Substitutions in a minibinder against a DUF465 domain-containing protein

Target, a DUF465 domain-containing protein: MSDQEQTEIRLEFAKLKQEHADFDAAINAMIATACDPLQIQRMKKKKLILKDKLSKLEDRIIPDIIA

Starting minibinder: SDEKLVEEFKKIAKSYGKKILKAKSFAAAALYMRQLQLIQSDYDNRAEDANNQELGEKYFETMNDAIKKVYKKYMKLKKAAEAAGGLGAASHSQ

A model of the two together, with the target as the first chain:
């Protein structure tokens, strides 16, 4: 895998990690007000999609570049 | 497995339904509802980890069915508290 590809993967990972954190914060806020479980479930499904993408991207990151 | 987690959550949800119906105040019922939703989030996270971040529609449907039953009980109490609070707030102050 090229250095350019590693850079692109790390940038996408950072972007999706921020989006995942935003969904997590929204879900916690909805729980704090005892929001409709169906609305919370929809947000959790979106968060799960992001978590799956993050896991697959993480497997493609070469750790020695991070050190 | 996620099947074991779902069965555990169903028991917890049933228990929380009873707690909500027996709650001594709406504030206590609201606390129980929030606690159950936090417990559901913990179970969702554990199920995701056990299935490599993949959860099927059946998982979500079953979990939603369990918590919807509790939420309906909570909403009945919320509406009753709103009706009682409207009457009580207008007539009593000391």
């Amino acid at each position: 895998m090229s250095d350019q590809e590693q850079t692109e993967i790390r940038l996408e990972f950072a972007k999706l990690k921020q989006e995942h954190a935003d969904f997590d914060a929204a879900i916690n806020a909805m729980i704090a007000t005892a929001c409709d479980p169906l609305q919370i479930q929809r947000m959790k499904k979106k968060k799960l999609i992001l978590k799956d993408k993050l896991s697959k991207l993480e497997d493609r990151i070469i750790p020695d570049i991070i050190a | 497995s996620d099947e074991k987690l779902v069965e555990e959550f169903k028991k917890i949800a049933k228990s929380y339904g009873k707690k909500i119906l027996k709650a001594k105040s709406f504030a206590a019922a609201a606390l129980y509802m929030r606690q159950l939703q936090l417990i559901q989030s913990d179970y969702d996270n554990r199920a995701e980890d056990a299935n490599n971040q993949e959860l099927g529609e059946k998982y979500f449907e079953t979990m939603n069915d369990a918590i919807k039953k509790v939420y309906k009980k909570y909403m009945k109490l919320k509406k009753a508290a709103e009706a009682a609070g409207g009457l009580g707030a207008a007539s009593h102050s000391q």

All complexes were modeled, so the structures and binding outcomes are predictions rather than measurements.

Q37→N, in the binder's second helix, was predicted to weaken binding. The glutamine had rested against target I31 and hydrogen-bonded to the backbone of target C35. The shorter asparagine kept both interactions and also touched target I40, while farther away binder F60 lost a backbone hydrogen bond with target Q41. The local contacts did not explain the decline. The starting design remained the parent.

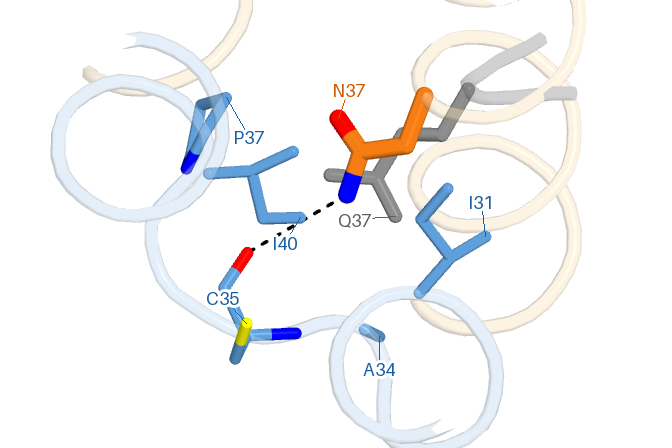
Binder Q37→N, with the old side chain in gray, the new one in orange, and target I31, A34, C35, P37 and I40 in blue. In every panel, a dashed line is a polar contact in that particular model; the text counts only contacts that most of the models share.

With R34→K, E48→L and K68→E together, computed binding went up. Binder K34 stayed against target A32 and A34 and added a hydrogen bond to the A32 backbone. Binder L48 gave up the glutamate's salt bridge to target K51 but kept contact with target L48. In the third helix, binder E68 gained a hydrogen bond to the backbone of target L38, although it lay near the like charge of target D36. No substitution could be credited alone, and all three passed into the new parent.

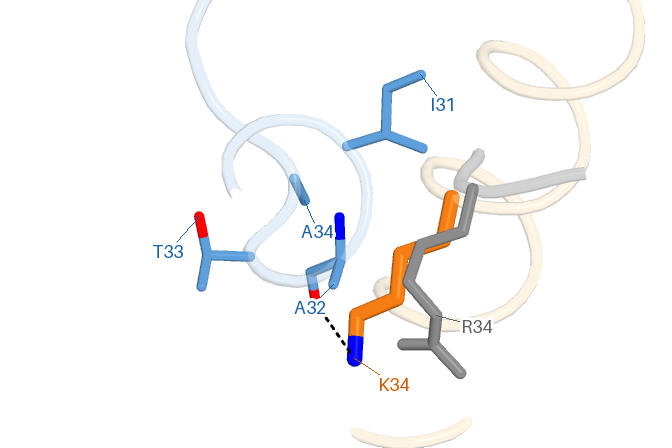
Binder R34→K beside target I31, A32, T33 and A34.

Q40→I, in the second helix, was predicted to strengthen binding. Both side chains only grazed target K44, but the binder shifted on the target. Binder M33 moved from target A34 to P37, binder L48 reached target K51, and binder Q53 hydrogen-bonded to the backbone of target L48, while binder K34 let go of target A32. The nonpolar isoleucine may therefore have acted indirectly, by changing how the helices sat. This mutant became the parent.

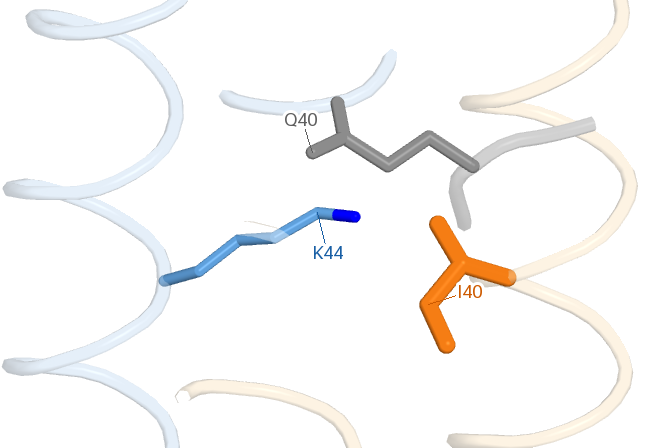
Binder Q40→I near target K44.

Combining E57→F, F60→N and Y74→I in the third helix sent computed binding sharply down. In the parent, binder E57 touched target L48, binder Y74 touched target P37, and the ring of binder F60 lay across target Q41, K44, K45 and L48. The mutant could not be placed reliably on the target. A small polar asparagine would plausibly cover the leucine and the lysines' hydrocarbon stems poorly, though its effect was not isolated.

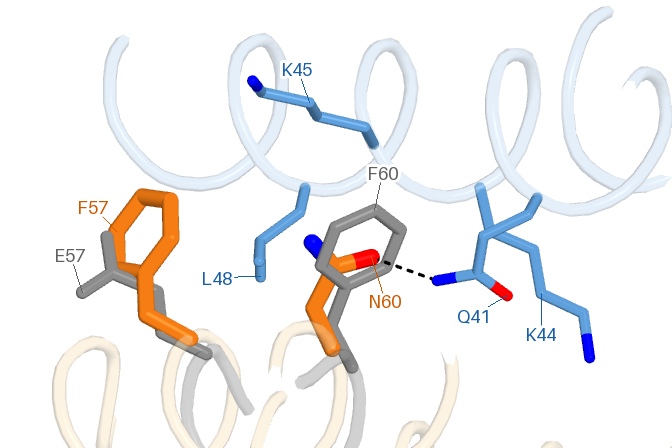
Binder F60→N and E57→F with target Q41, K44, K45 and L48.

The mutant carrying M33→R, E57→L and N64→V was predicted to bind far more weakly than the parent. It gave no dependable complex, leaving only the old contacts as evidence. Arginine put a charge where methionine had met the nonpolar ring of target P37, leucine replaced a glutamate lying against target L48, and valine could not reproduce the asparagine's hydrogen bond to target Q41. Any of these may have contributed.

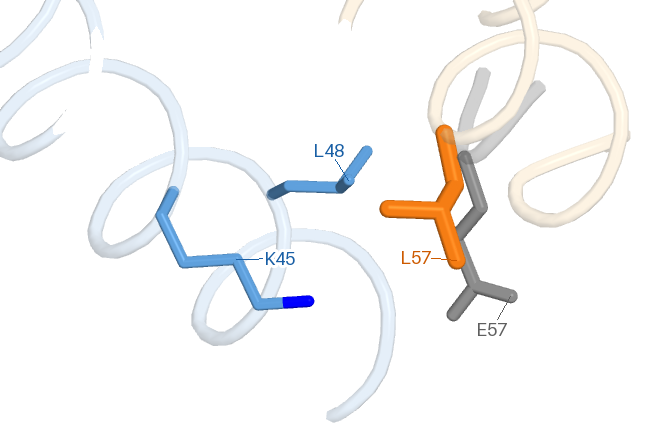
Binder E57→L, laid onto the parent's pose, with target K45 and L48.

Computed binding fell steeply with E57→R, F60→P and N64→T. These substitutions changed the stretch of the third helix that had faced target Q41, K44, K45 and L48, and no convincing bound arrangement emerged. Proline removed the aromatic ring and tends to disrupt helices, making it a likely cause. The charge reversal at binder position 57 and the altered partner for target Q41 at position 64 could also have mattered.

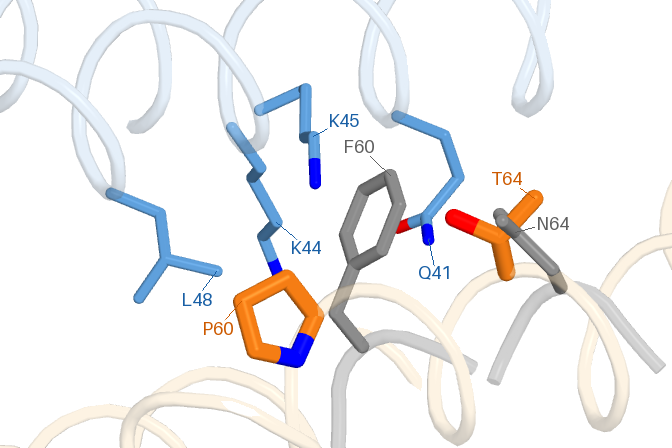
Binder F60→P and N64→T, superimposed on the parent's pose, with target Q41, K44, K45 and L48.

Q37→N, Q53→I and E57→Y were together predicted to weaken binding greatly. Binder N37 traded contact with target I31 for hydrogen bonds to the backbone of target T33 and C35. Binder I53 lay against target L48 and D52 but lacked the glutamine's hydrogen bond to that leucine's backbone, and binder Y57 covered target L48 and I49. Binder F60 also lost its backbone hydrogen bond with target Q41. The new contacts apparently did not make up for those lost.

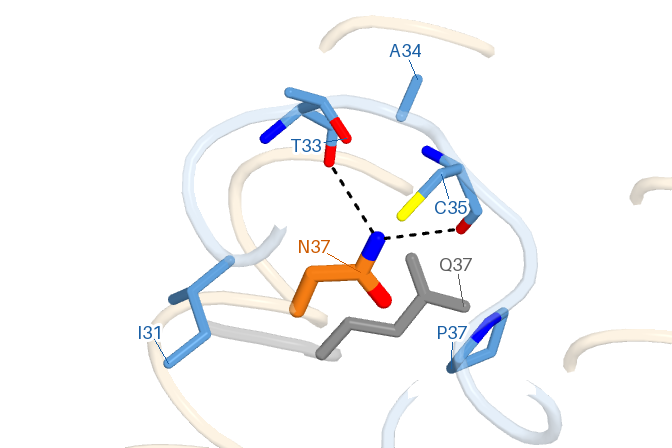
Binder Q37→N, with the parent laid onto the mutant's pose, beside target I31, T33, A34, C35 and P37.

I67→F, Y71→V and Y74→M brought a large drop in computed binding. The parent's residues, on successive turns of the third helix, had gathered around target P37. Binder I67 also touched target L38 and Q41, and binder Y71 hydrogen-bonded to target D36. The mutant's placement was uncertain. Valine had neither the reach nor the hydroxyl of tyrosine, and the combined changes in shape probably spoiled the fit around the proline.

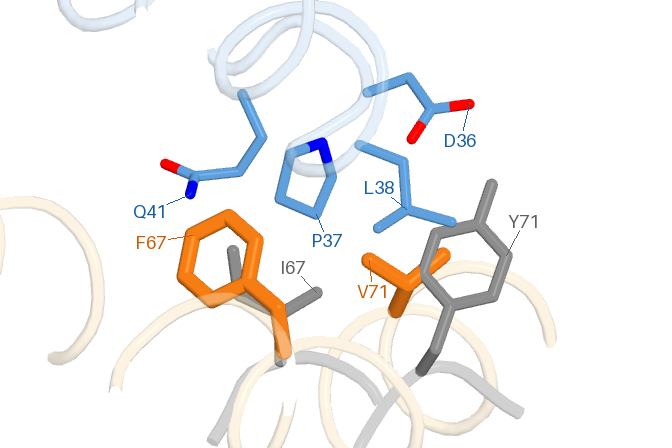
Binder Y71→V and I67→F, laid onto the parent's pose, with target D36, P37, L38 and Q41.

Pairing M63→L with Y74→I was predicted to weaken binding severely. Binder M63 had leaned on target Q41 and binder Y74 on target P37, and the mutant yielded no trustworthy complex. Both replacements were hydrophobic, which suggested that length or shape mattered at one or both positions.

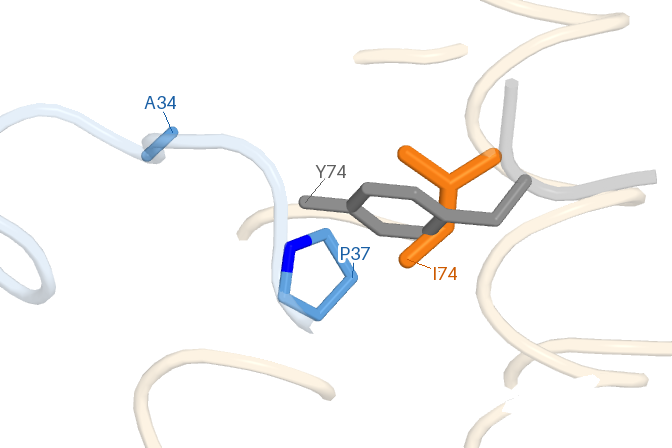
Binder Y74→I, overlaid on the parent's pose, near target A34 and P37.

With N64→Q alone, computed binding went far down. The asparagine, midway along the third helix, had hydrogen-bonded to target Q41, whereas the glutamine only brushed it. Both carry the same amide, so the extra methylene probably moved that group out of bonding position.

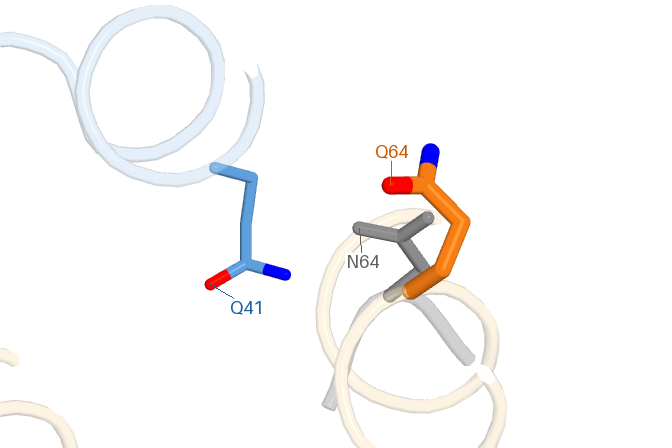
Binder N64→Q beside target Q41.

S41→A, N51→S and Y71→W lowered computed binding by a wide margin. Binder position 41 stayed at the fringe of target I31 and K44. In the loop after the binder's second helix, the shorter S51 lost the hydrogen bond to target K51. Binder W71 still met target D36 and P37, but without the tyrosine's hydrogen bond to D36 or its contact with target L38. The binder also shifted, and its M33 and Q37 left target P37 and I31. The missing hydrogen bonds and the shift could each have played a part.

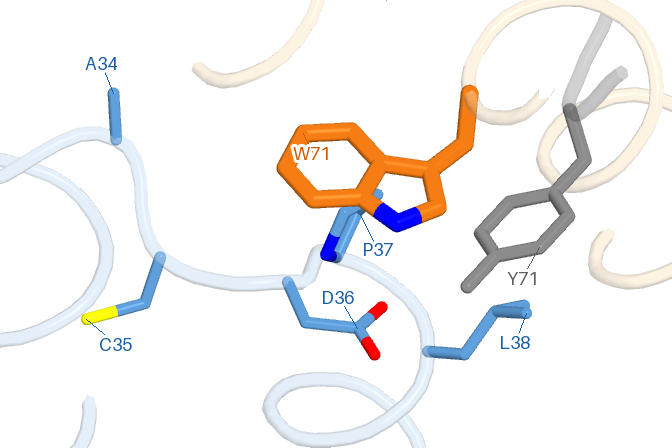
Binder Y71→W with target A34, C35, D36, P37 and L38.

The single substitution M33→D was predicted to make binding much weaker. The methionine had extended from the second helix to target P37, and with aspartate there was no reliable bound structure. A short, charged side chain was probably a poor partner for the proline ring, which offers nothing to offset the cost of stripping water from a carboxylate.

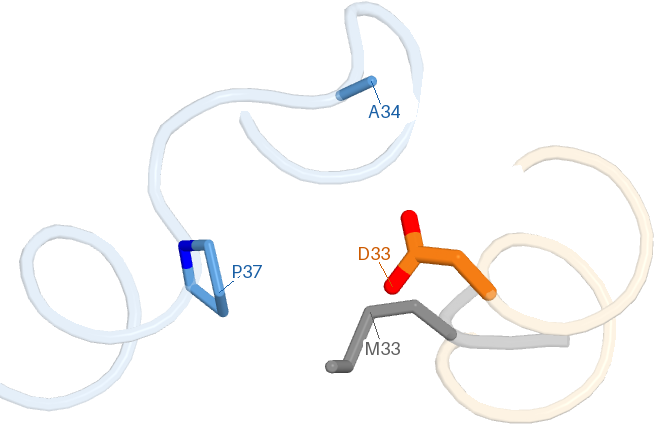
Binder M33→D, laid onto the parent's pose, with target A34 and P37.

L48→M, Q53→Y and M63→S left computed binding about unchanged. Binder M48 left target H20 and lay along target K47, L48 and K51. Binder Y53 touched target L48 and D52 without the earlier backbone hydrogen bond, and binder S63 replaced packing against target Q41 with a hydrogen bond. Target K44 lost its salt bridge to binder D44 but gained contacts with binder Q37, I40 and S41. Gains and losses seemed to cancel, and the parent was kept.

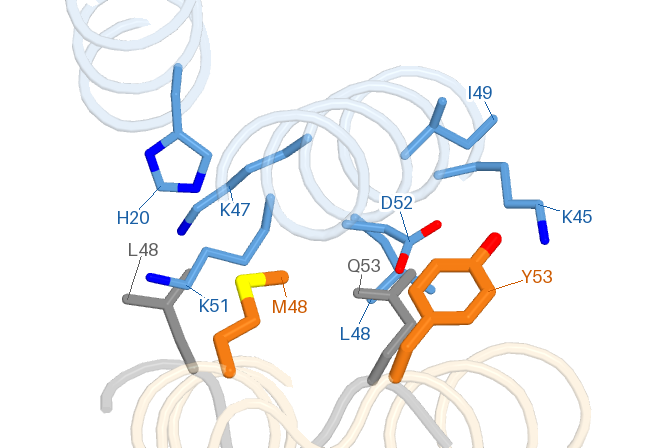
Binder Q53→Y and L48→M with target residues including H20, K47, L48, K51 and D52.

A large loss of binding was predicted for Q53→P with G56→L, near the start of the third helix. Proline made no lasting target contact where glutamine had bonded to the backbone of target L48 and touched target D52. Leucine, despite its bulk, only skimmed target L48, as glycine had. Binder F60 lost its backbone hydrogen bond with target Q41 as well, so the pair may have disturbed the seating of the helix.

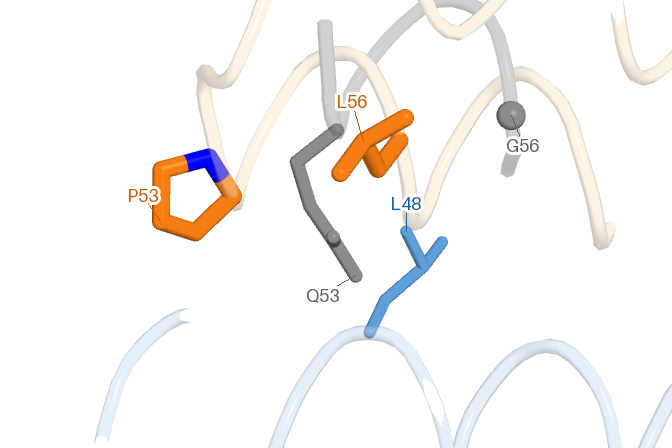
Binder Q53→P and G56→L, with the parent laid onto the mutant's pose, near target L48.

Computed binding dropped heavily after Q37→V, M63→Y and Y74→I. The original side chains had touched target I31, Q41 and P37, respectively, and the mutant's contacts could not be established. Valine and isoleucine branch close to the backbone and reach less far than the residues they replaced, while tyrosine added bulk. Which change mattered most remained open.

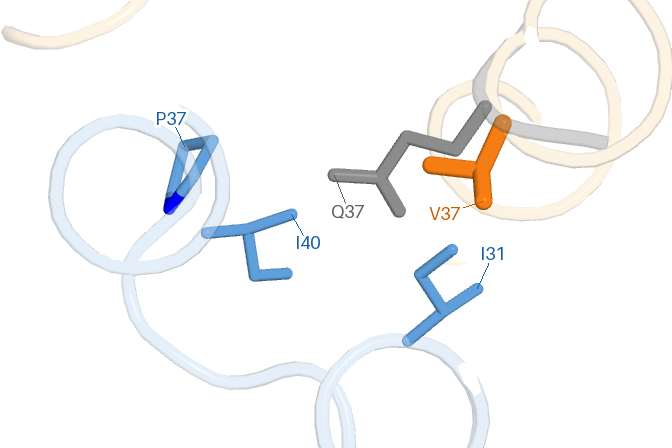
Binder Q37→V, superimposed on the parent's pose, with target I31, P37 and I40.

G56→L, F60→M and M63→L were predicted to weaken binding drastically. In the parent, binder G56 lay just within reach of target L48, binder F60 covered the target helix from Q41 to L48, and binder M63 met target Q41. The mutant had no well-defined position on the target. Flexible methionine may have been a poor substitute for a broad, flat ring, although both leucine substitutions had also appeared in other mutants with much lower computed binding.

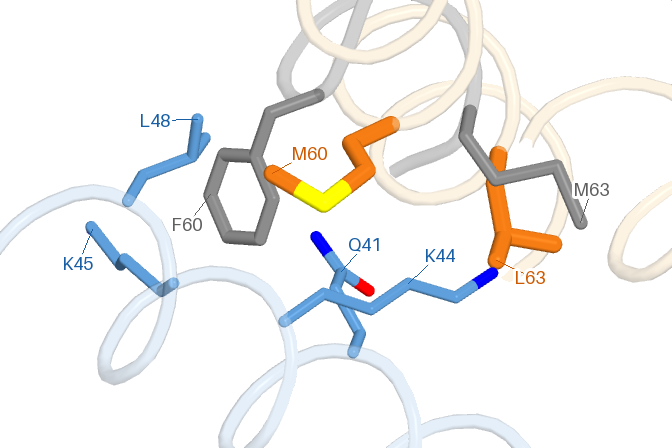
Binder F60→M and M63→L with target Q41, K44, K45 and L48.

For L48→R, Q53→R and F60→V, computed binding went down sharply. Binder L48 had touched target H20 and K51, and binder Q53 had engaged target L48 and D52. No credible complex was obtained. Added positive charge may have been unwelcome on this lysine-rich face, and valine was probably too small to span target Q41, K44, K45 and L48 as phenylalanine had.

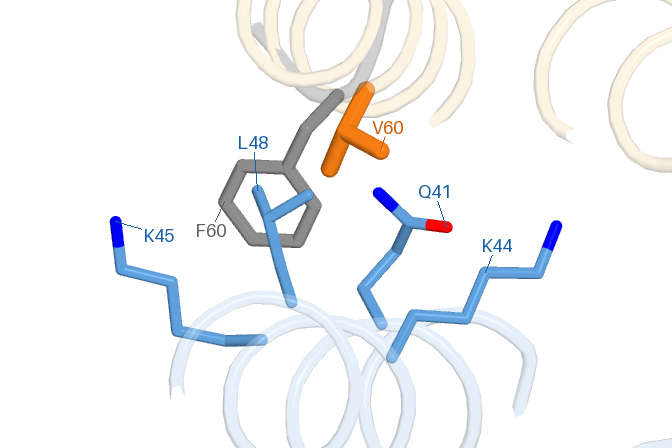
Binder F60→V, laid onto the parent's pose, with target Q41, K44, K45 and L48.

Q37→N, made alone on the current parent, was predicted to weaken binding greatly. Asparagine touched target I31 just as glutamine had, but the salt bridge between binder D44 and target K44 disappeared. This substitution had now lowered computed binding in two backgrounds, each time with the loss of a distant polar contact, suggesting that the longer glutamine helped position the binder as a whole.

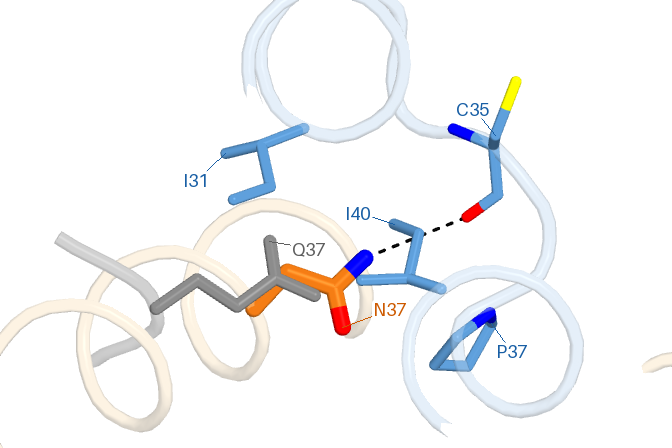
Binder Q37→N beside target I31, C35, P37 and I40.

With A30→S and L48→E, both in the second helix, computed binding went up. Binder S30 lightly touched target A34, where alanine had made no lasting contact. Binder E48 stayed against target K51 and formed a hydrogen bond to target H20, which the leucine had merely touched. A carboxylate plausibly suited this histidine and lysine pair, though its effect was not separated from the serine's. Both substitutions were kept, returning binder position 48 to its starting residue with a different set of contacts.

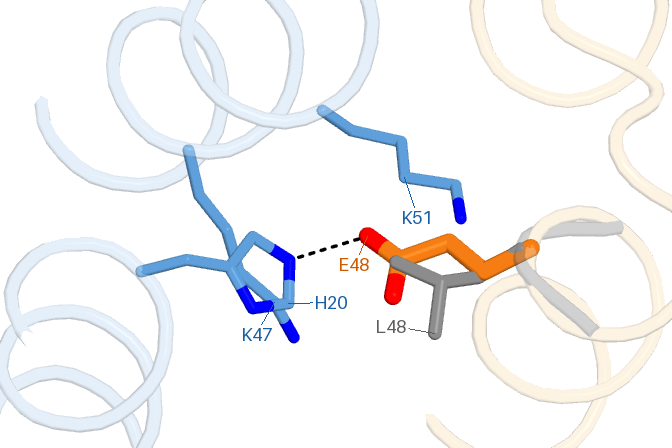
Binder L48→E with target H20, K47 and K51.

That mutant was the best design overall and was predicted to bind far more strongly than the start, from which it differed by A30→S, R34→K, Q40→I and K68→E.

Final minibinder: SDEKLVEEFKKIAKSYGKKILKAKSFAAASLYMKQLQLIISDYDNRAEDANNQELGEKYFETMNDAIEKVYKKYMKLKKAAEAAGGLGAASHSQ

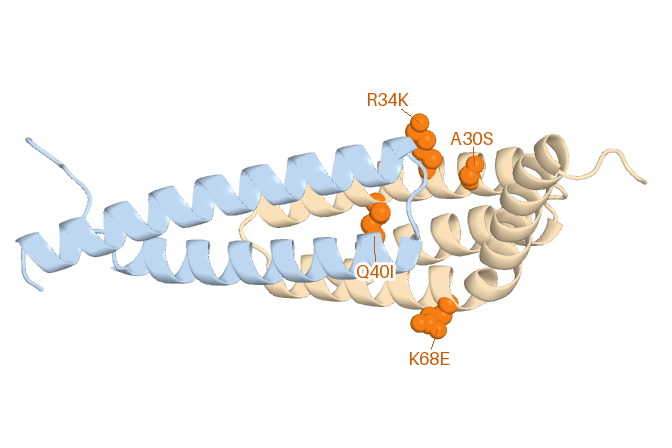
The whole final complex, with the target in pale blue, the binder in pale orange, and side chains that differ from the start as orange spheres.

The predictions favored a binder that surrounded target P37 with nonpolar and aromatic side chains, supplied by binder M33, I67, Y71 and Y74, and laid the ring of binder F60 across target Q41, K44, K45 and L48. Polar partners of suitable length completed the interface: binder N64 for target Q41, binder Y71 for target D36, binder D44 for target K44, and binder E48 and N51 for target H20 and K51. Glutamine was preferred to asparagine at binder position 37, beside target I31, and isoleucine to glutamine at binder position 40, the only gain traced to a single substitution. Binder S30, K34, E48 and E68 were favored only as parts of combinations, and binder positions 48, 53 and 63 tolerated a joint change that preserved contact with the target.

The clearest things to avoid, by these predictions, were aspartate at binder position 33, a shorter amide at 37 and a longer one at 64. Every mutant that replaced binder F60, Y71 or Y74, or put proline in the third helix, also had much lower computed binding, although each carried other substitutions too.